Side-chain requirements for a minibinder against a DUF5714 domain-containing protein

The site on this DUF5714 domain-containing protein from Bacillota posed a problem of mixed chemistry. Its largely helical surface set leucine, isoleucine and methionine, which favour burial, beside lysine and glutamine, which need water or polar partners.

Target sequence: MDYLSNLENDMKEICDDCCQKGSDNCNYRKCNIGFSKYVVENIKNKAIKSIEDGENLIPKDDLKYYEDKIIARGIANICKLCKECNTNHSENCVIALTRRSLEYTQLKDKIDYPGNILMYLMNVSKQNIELAQSIKNEYAHL

Starting binder sequence: SDRAERDRLKAEAKAALRGYGRATGDQRLVRRYMKLVDYAAGNFTLEESIDLYQFIIEAAKGDKPIFELLADVYEEFVN

This is the structural model for those sequences.
């Protein structure tokens, strides 16, 4: 199972239907999907594992509507990627930054992810139970 | 102390699970969560265990779809 490829296809599906495609807002500084794609591309092409001060680079004012199920599918693949990784993750880890960028589309408050899907789902459910259920459903079928 | 609170909440979570089992008859789900409660005490941090036990206590009160939330993923930890 190639969870990174699944994530790329998920993001491509979002962008292919996006009404802002090609606009002044369609870039990694203003779009949470744009940021996620940018980070994933750097993983693949440059073997970059972390970005210094990466949290500050995540767009905080992306007001576009994102369908919950597609975001949940992206997060589920990222959670599988975190499980497969044997390295010690930091908040500046490119995988964590990608997850955080997707979270900003659906959640108000930061969610800690200690590499434990059970605790992650509990914490998501405190803010948005429907999203937590969607992530669980996608995660369980991967 | 956090350790004393964790131990108290562990006992409360187990009592809540037994109550849930009596009310619903779902003894298989209860047994799975009992294993998770014991696993967390030995393998999660004090803070994580407290959070889990509080979550189970609330879920056992019946109005949340919460037991289904964790059922499909807990196997990664206890088996």
């Amino acid at each position: 199972m190639d969870y990174l490829s699944n994530l790329e296809n998920d993001m491509k599906e979002i962008c292919d239907d996006c009404c802002q495609k090609g606009s002044d807002n369609c870039n990694y500084r203003k779009c949470n999907i744009g940021f996620s794609k940018y980070v994933v591309e750097n993983i693949k092409n440059k073997a970059i594992k972390s970005i210094e001060d990466g949290e500050n680079l995540i767009p905080k004012d992306d007001l576009k509507y994102y369908e919950d199920k597609i975001i949940a599918r992206g997060i589920a693949n990222i959670c599988k990627l975190c499980k497969e990784c044997n390295t010690n993750h930091s908040e500046n880890c490119v995988i964590a930054l990608t997850r955080r960028s997707l979270e900003y589309t659906q959640l108000k408050d930061k969610i800690d992810y200690p590499g434990n899907i059970l605790m992650y789902l509990m914490n998501v459910s405190k803010q948005n139970i429907e999203l937590a259920q969607s992530i669980k459903n996608e995660y369980a079928h991967l | 102390s956090d350790r004393a609170e964790r131990d108290r909440l562990k006992a409360e979570a187990k009592a809540a699970l037994r109550g849930y089992g009596r009310a619903t008859g779902d003894q298989r789900l209860v047994r799975r969560y009992m294993k998770l409660v014991d696993y967390a005490a030995g393998n999660f941090t004090l803070e994580e265990s407290i959070d889990l036990y509080q979550f189970i206590i609330e879920a056992a009160k019946g109005d949340k779809p919460i037991f289904e939330l964790l059922a499909d993923v807990y196997e990664e930890f206890v088996n």

In the starting model, binder Leu36, Phe44, Asp51, Phe55 and Leu70 covered the target patch of Leu118, Met119 and Met122, while the binder's fourth helix extended past target Ala132, Lys136 and Tyr139. Below, residues numbered up to 79 belong to the binder and higher ones to the target. All structures and binding outcomes were computational estimates, and none was measured. Each trial modified the baseline, the best design at that point.

1. L36M/F44Y/P65W altered Leu36, which lay against target Leu118, Phe44, which met Met119, and Pro65, which grazed Gln133. Interaction was predicted to be strongly disfavoured. No reliable bound arrangement emerged, and the loss could not be assigned to any single change.

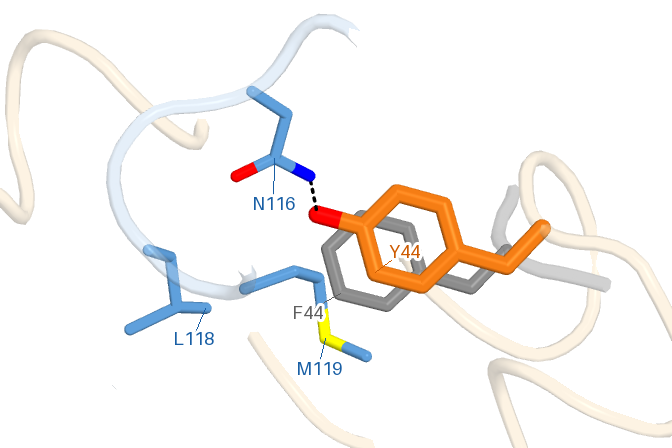
F44Y beside target Asn116, Leu118 and Met119, with the old side chain gray, the new orange and target residues blue. In every panel, a dashed line is a polar contact in that particular model; the discussion ignores those that don't recur across predictions.

2. E48N replaced a third-helix glutamate that lightly touched target Pro114 and Met119. Relative to the baseline, predicted binding was about the same. Asn48 hydrogen-bonded to the Pro114 backbone and rested against Met119, and Val73 gained Leu118, but contacts lost by Leu69 and Leu70 may have offset this.

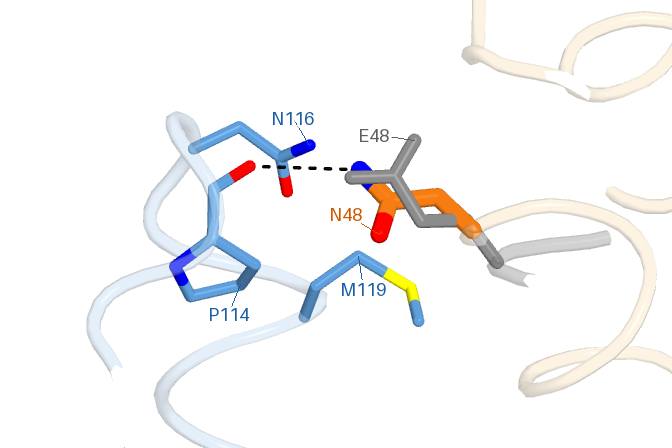
E48N beside target Pro114, Asn116 and Met119.

3. I66K changed a fourth-helix isoleucine with no persistent target contact. Computed binding strength seemed level with the baseline. Lys66 also stayed clear of the target, which probably made its charge tolerable.

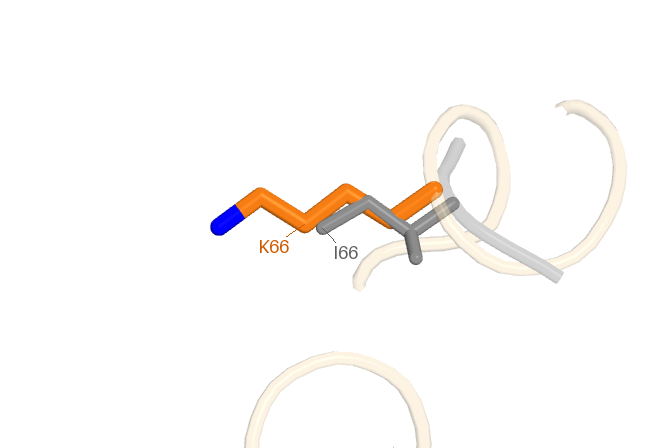
I66K, with no target residue close enough to draw.

4. E48N/I66K/F67L combined the preceding two changes with replacement of Phe67, which lay outside the interface. The set was a predicted improvement and became the baseline. Asn48 met target Met119, Lys66 brushed Ser125, Lys126 and Ile129, and Leu67 remained uninvolved. These contacts did not clearly explain the gain, which could have reflected F67L or the combination.

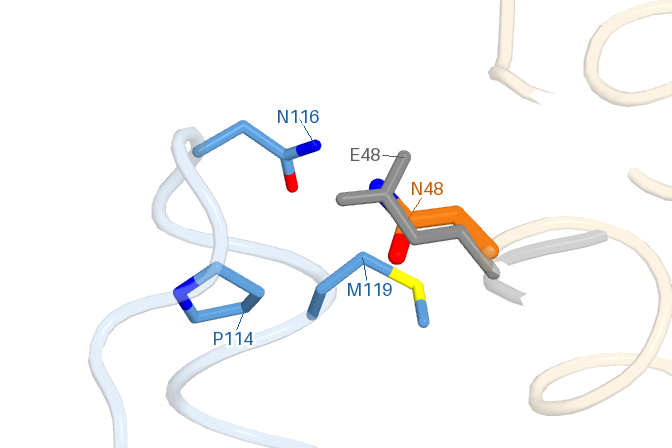
E48N with target Pro114, Asn116 and Met119.

5. F55Y/K66E/L69V altered Phe55 on target Met122, the peripheral Lys66, and Leu69, which spanned Leu121, Ala132, Gln133 and Lys136. Interaction was predicted to be disfavoured. Tyr55 retained Met122, Glu66 grazed Ile129, and Val69 reached only Ile129 and Ala132. Valine's shorter reach was a plausible cause, though it was not isolated.

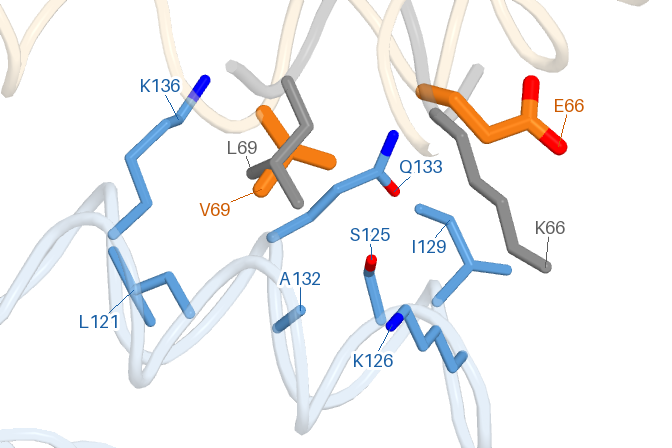
L69V and K66E with target residues including Leu121, Ile129 and Ala132.

6. P65L replaced a fourth-helix proline skimming target Ile129 and Gln133. The variant was expected to bind about as well as the baseline. Leu65 made the same marginal contacts, suggesting that it buried little extra surface.

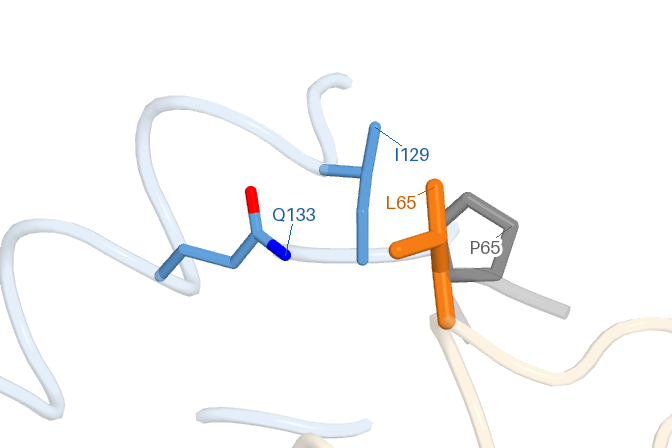
P65L beside target Ile129 and Gln133.

7. N48D/V73L changed Asn48, on target Met119, and Val73, against Leu118, Leu121 and Lys136. Modelled affinity seemed level with the baseline. Asp48 kept Met119, Leu73 kept only Lys136, and Phe77 lost Ile117. A new salt bridge from Glu76 to target Lys80 may have compensated.

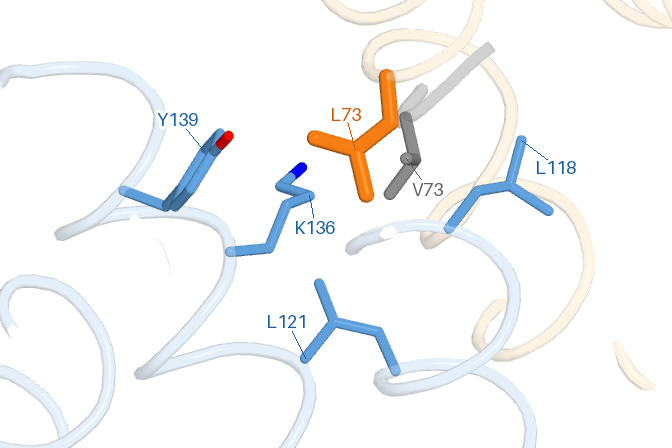
V73L among target Leu118, Leu121, Lys136 and Tyr139.

8. L69N exchanged the leucine spanning target Leu121, Ala132, Gln133 and Lys136. The change was a predicted setback. Asn69 contacted Ile129, Ala132 and Gln133 but relinquished Leu121 and Lys136, and its polar amide probably suited this partly nonpolar surface less well.

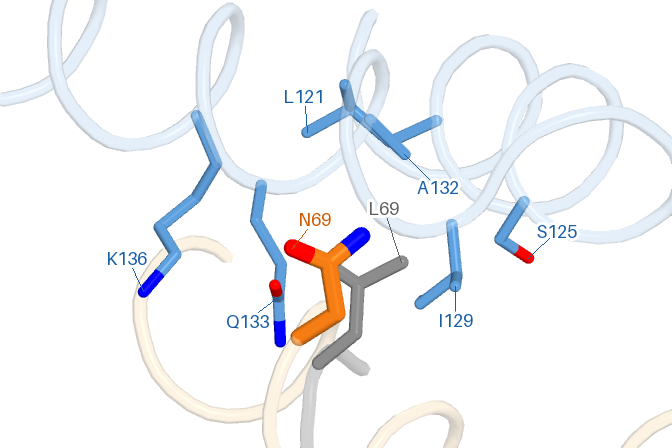
L69N with target residues including Leu121, Ala132 and Lys136.

9. F55I replaced the third-helix ring resting on target Met122. Interaction was computed to be strongly disfavoured. The binder could not be placed reliably, but a β-branched side chain plausibly lacked the broad face that an aromatic ring offers methionine.

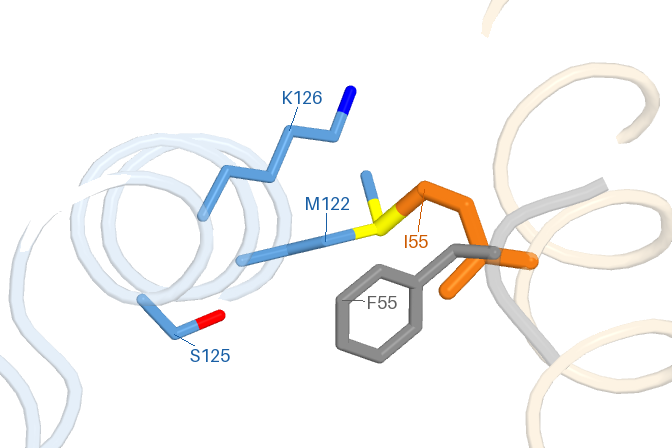
F55I beside target Met122, Ser125 and Lys126.

10. F77V/V78F exchanged neighbours in the fourth helix, where Phe77 touched target Ile117 and Tyr139 and Val78 had no lasting contact. The variant was predicted to bind far better and became the baseline. Val77 retained Tyr139, Phe78 reached Leu118, and Glu76 gained a salt bridge with Lys136. Shifting the ring around the helix probably improved burial of Leu118, although neither change was tested alone.

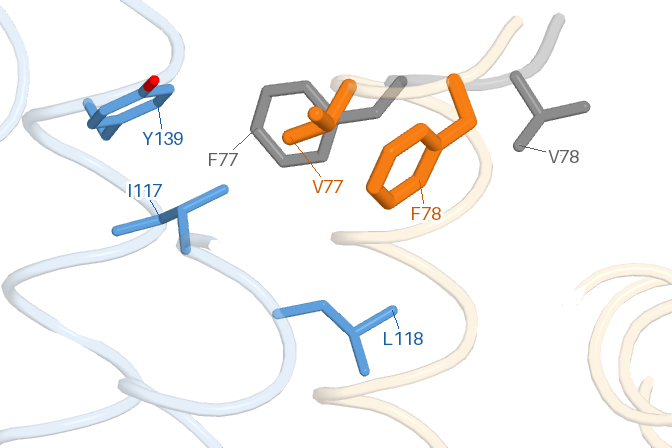
F77V/V78F beside target Ile117, Leu118 and Tyr139.

11. P65F/L69Y/Y74V altered Pro65, now against target Ile129, Leu69, on Ile129, Ala132, Gln133 and Lys136, and Tyr74, which grazed Leu118. Predicted binding strength fell far below the baseline. Phe65 met Ser125, Tyr69 hydrogen-bonded to the Leu121 backbone, and Val74 still grazed Leu118. Despite gains elsewhere, Asn48 lost its hydrogen bond to Pro114 and Phe55 left Lys126, suggesting that the added rings disturbed the fit.

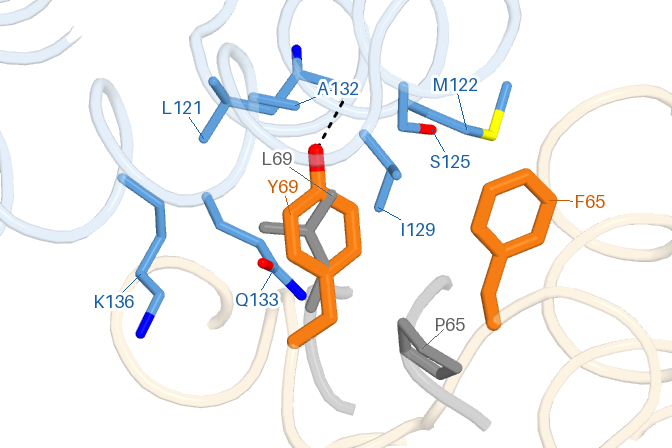
L69Y and P65F with target residues including Leu121, Ser125 and Ile129.

12. L70Y replaced the fourth-helix leucine lying across target Leu118 and Met122. This was a large setback for predicted binding. No dependable complex was obtained, perhaps because the bulky, polar-tipped ring could not fit there.

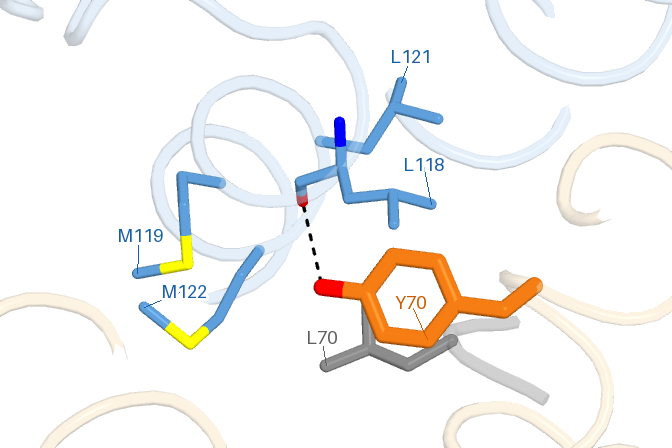
L70Y among target Leu118, Met119, Leu121 and Met122.

13. L70G changed the same leucine on target Leu118 and Met122. Interaction was expected to be strongly disfavoured. Gly70 scarcely reached Leu118, Phe55 lost Lys126, and the salt bridge from Asp72 to Lys136 disappeared. Glycine probably left a cavity and loosened the helix, implying, with the tyrosine result, a need for intermediate size.

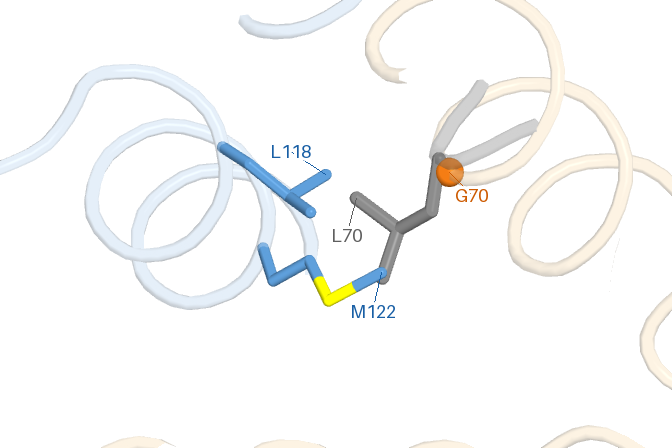
L70G beside target Leu118 and Met122.

14. L36K/L70R/F78I changed residues that all contacted target Leu118, with Leu70 also touching Met122. The variant was predicted to bind far worse than the baseline. Ile78 kept Leu118, but Lys36 and Arg70 disengaged, and the binder shifted, with Asp51 and Gln54 hydrogen-bonding to Asn116 while Phe44 and Asn48 left Met119. The cost of burying charge on a nonpolar patch was a likely contributor.

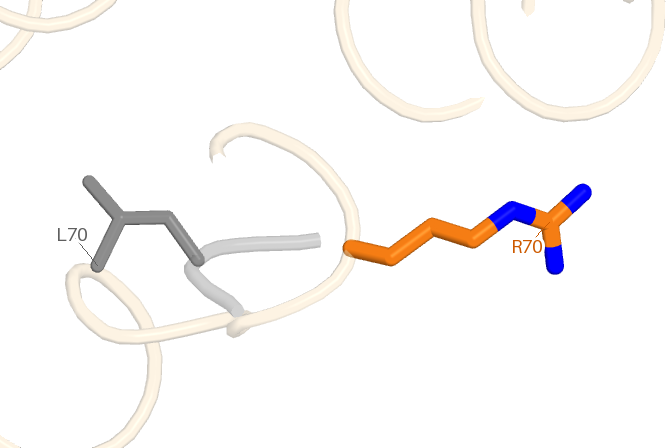
L70R, with the old binder laid onto the new pose and no target residue close enough to draw.

15. Y33L replaced a second-helix tyrosine with no sustained target contact. Computed affinity seemed higher than for the baseline, and the change was carried forward. Leu33 also lay outside the interface, so contacts did not explain the result; altered packing within the binder was one possibility.

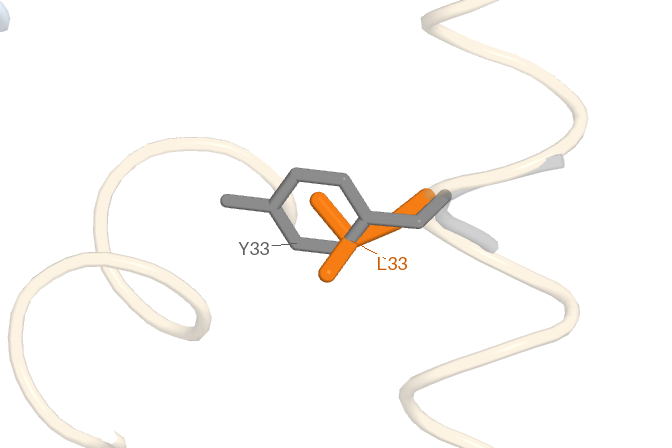
Y33L, with no target residue within drawing range.

16. D51A/V77F altered Asp51, which brushed target Met119 and Met122, and Val77, on Tyr139. The pair was about neutral for predicted binding and was not retained. Ala51 stayed marginal, Phe77 spread across Ile117, Lys136, Tyr139 and Ala140, and Phe44 lost Asn116. Tolerance of the restored ring suggested that trial 10 owed more to adding Phe78 than to removing Phe77.

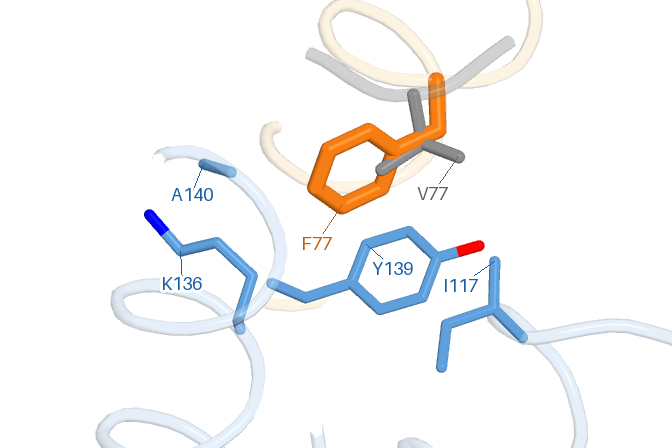
V77F among target Ile117, Lys136, Tyr139 and Ala140.

17. F55A/F78V replaced Phe55, on target Met122 and Lys126, and Phe78, on Asn116, Ile117 and Leu118. Interaction was predicted to be strongly disfavoured. Ala55 kept only Met122 and Val78 only Leu118, while Leu70 lost Leu118 and Val73 gained Leu121. Reduced nonpolar coverage was the likely cause, although the changes were not separated.

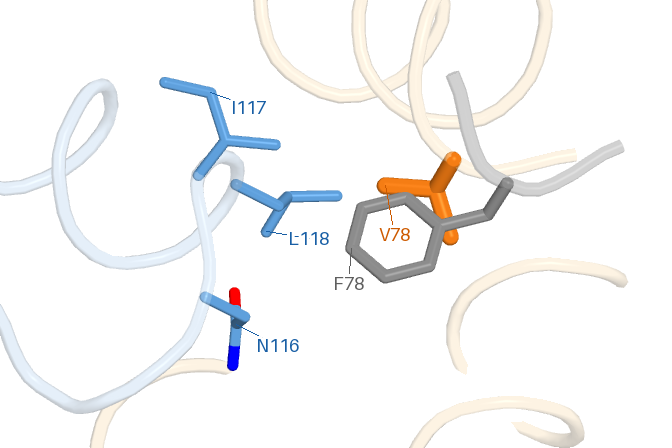
F78V beside target Asn116, Ile117 and Leu118.

The best design, from trial 15, carried Y33L/E48N/I66K/F67L/F77V/V78F. It had a confidently modelled interface and was predicted to bind far better than the start.

Final binder sequence: SDRAERDRLKAEAKAALRGYGRATGDQRLVRRLMKLVDYAAGNFTLENSIDLYQFIIEAAKGDKPKLELLADVYEEVFN

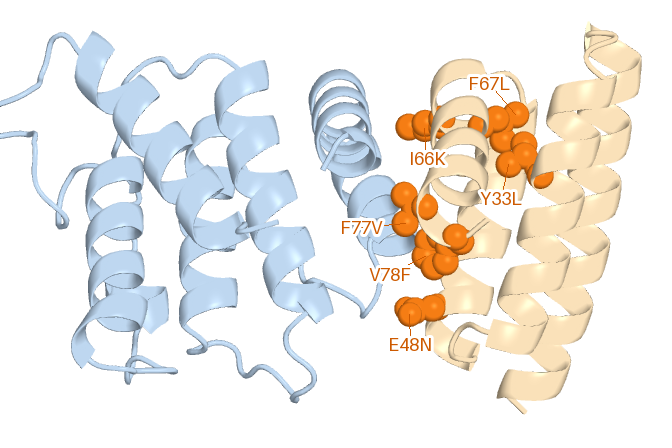
The final complex, with the target pale blue, the binder pale orange and side chains differing from the start as orange spheres.

Overall, the predictions favoured closely fitted nonpolar cover for target Leu118, Met119 and Met122. On the binder, this meant leucine at 70 and phenylalanine at 55 and probably 78, supported by Leu36, Phe44 and Leu52. Leucine was also preferred at 69, against target Ile129 and Ala132. At the edges, the final model paired binder Asp72 and Glu76 with target Lys136, and binder Asn48 with the Pro114 backbone, although the benefit of these polar contacts was not established. Binder positions 48, 51, 65, 66, 73 and 77 each tolerated an alternative. The predictions argued against glycine or tyrosine at 70, isoleucine at 55 and asparagine at 69, and, on the evidence of combined changes, against shrinking the rings at 55 and 78 or placing charge over target Leu118.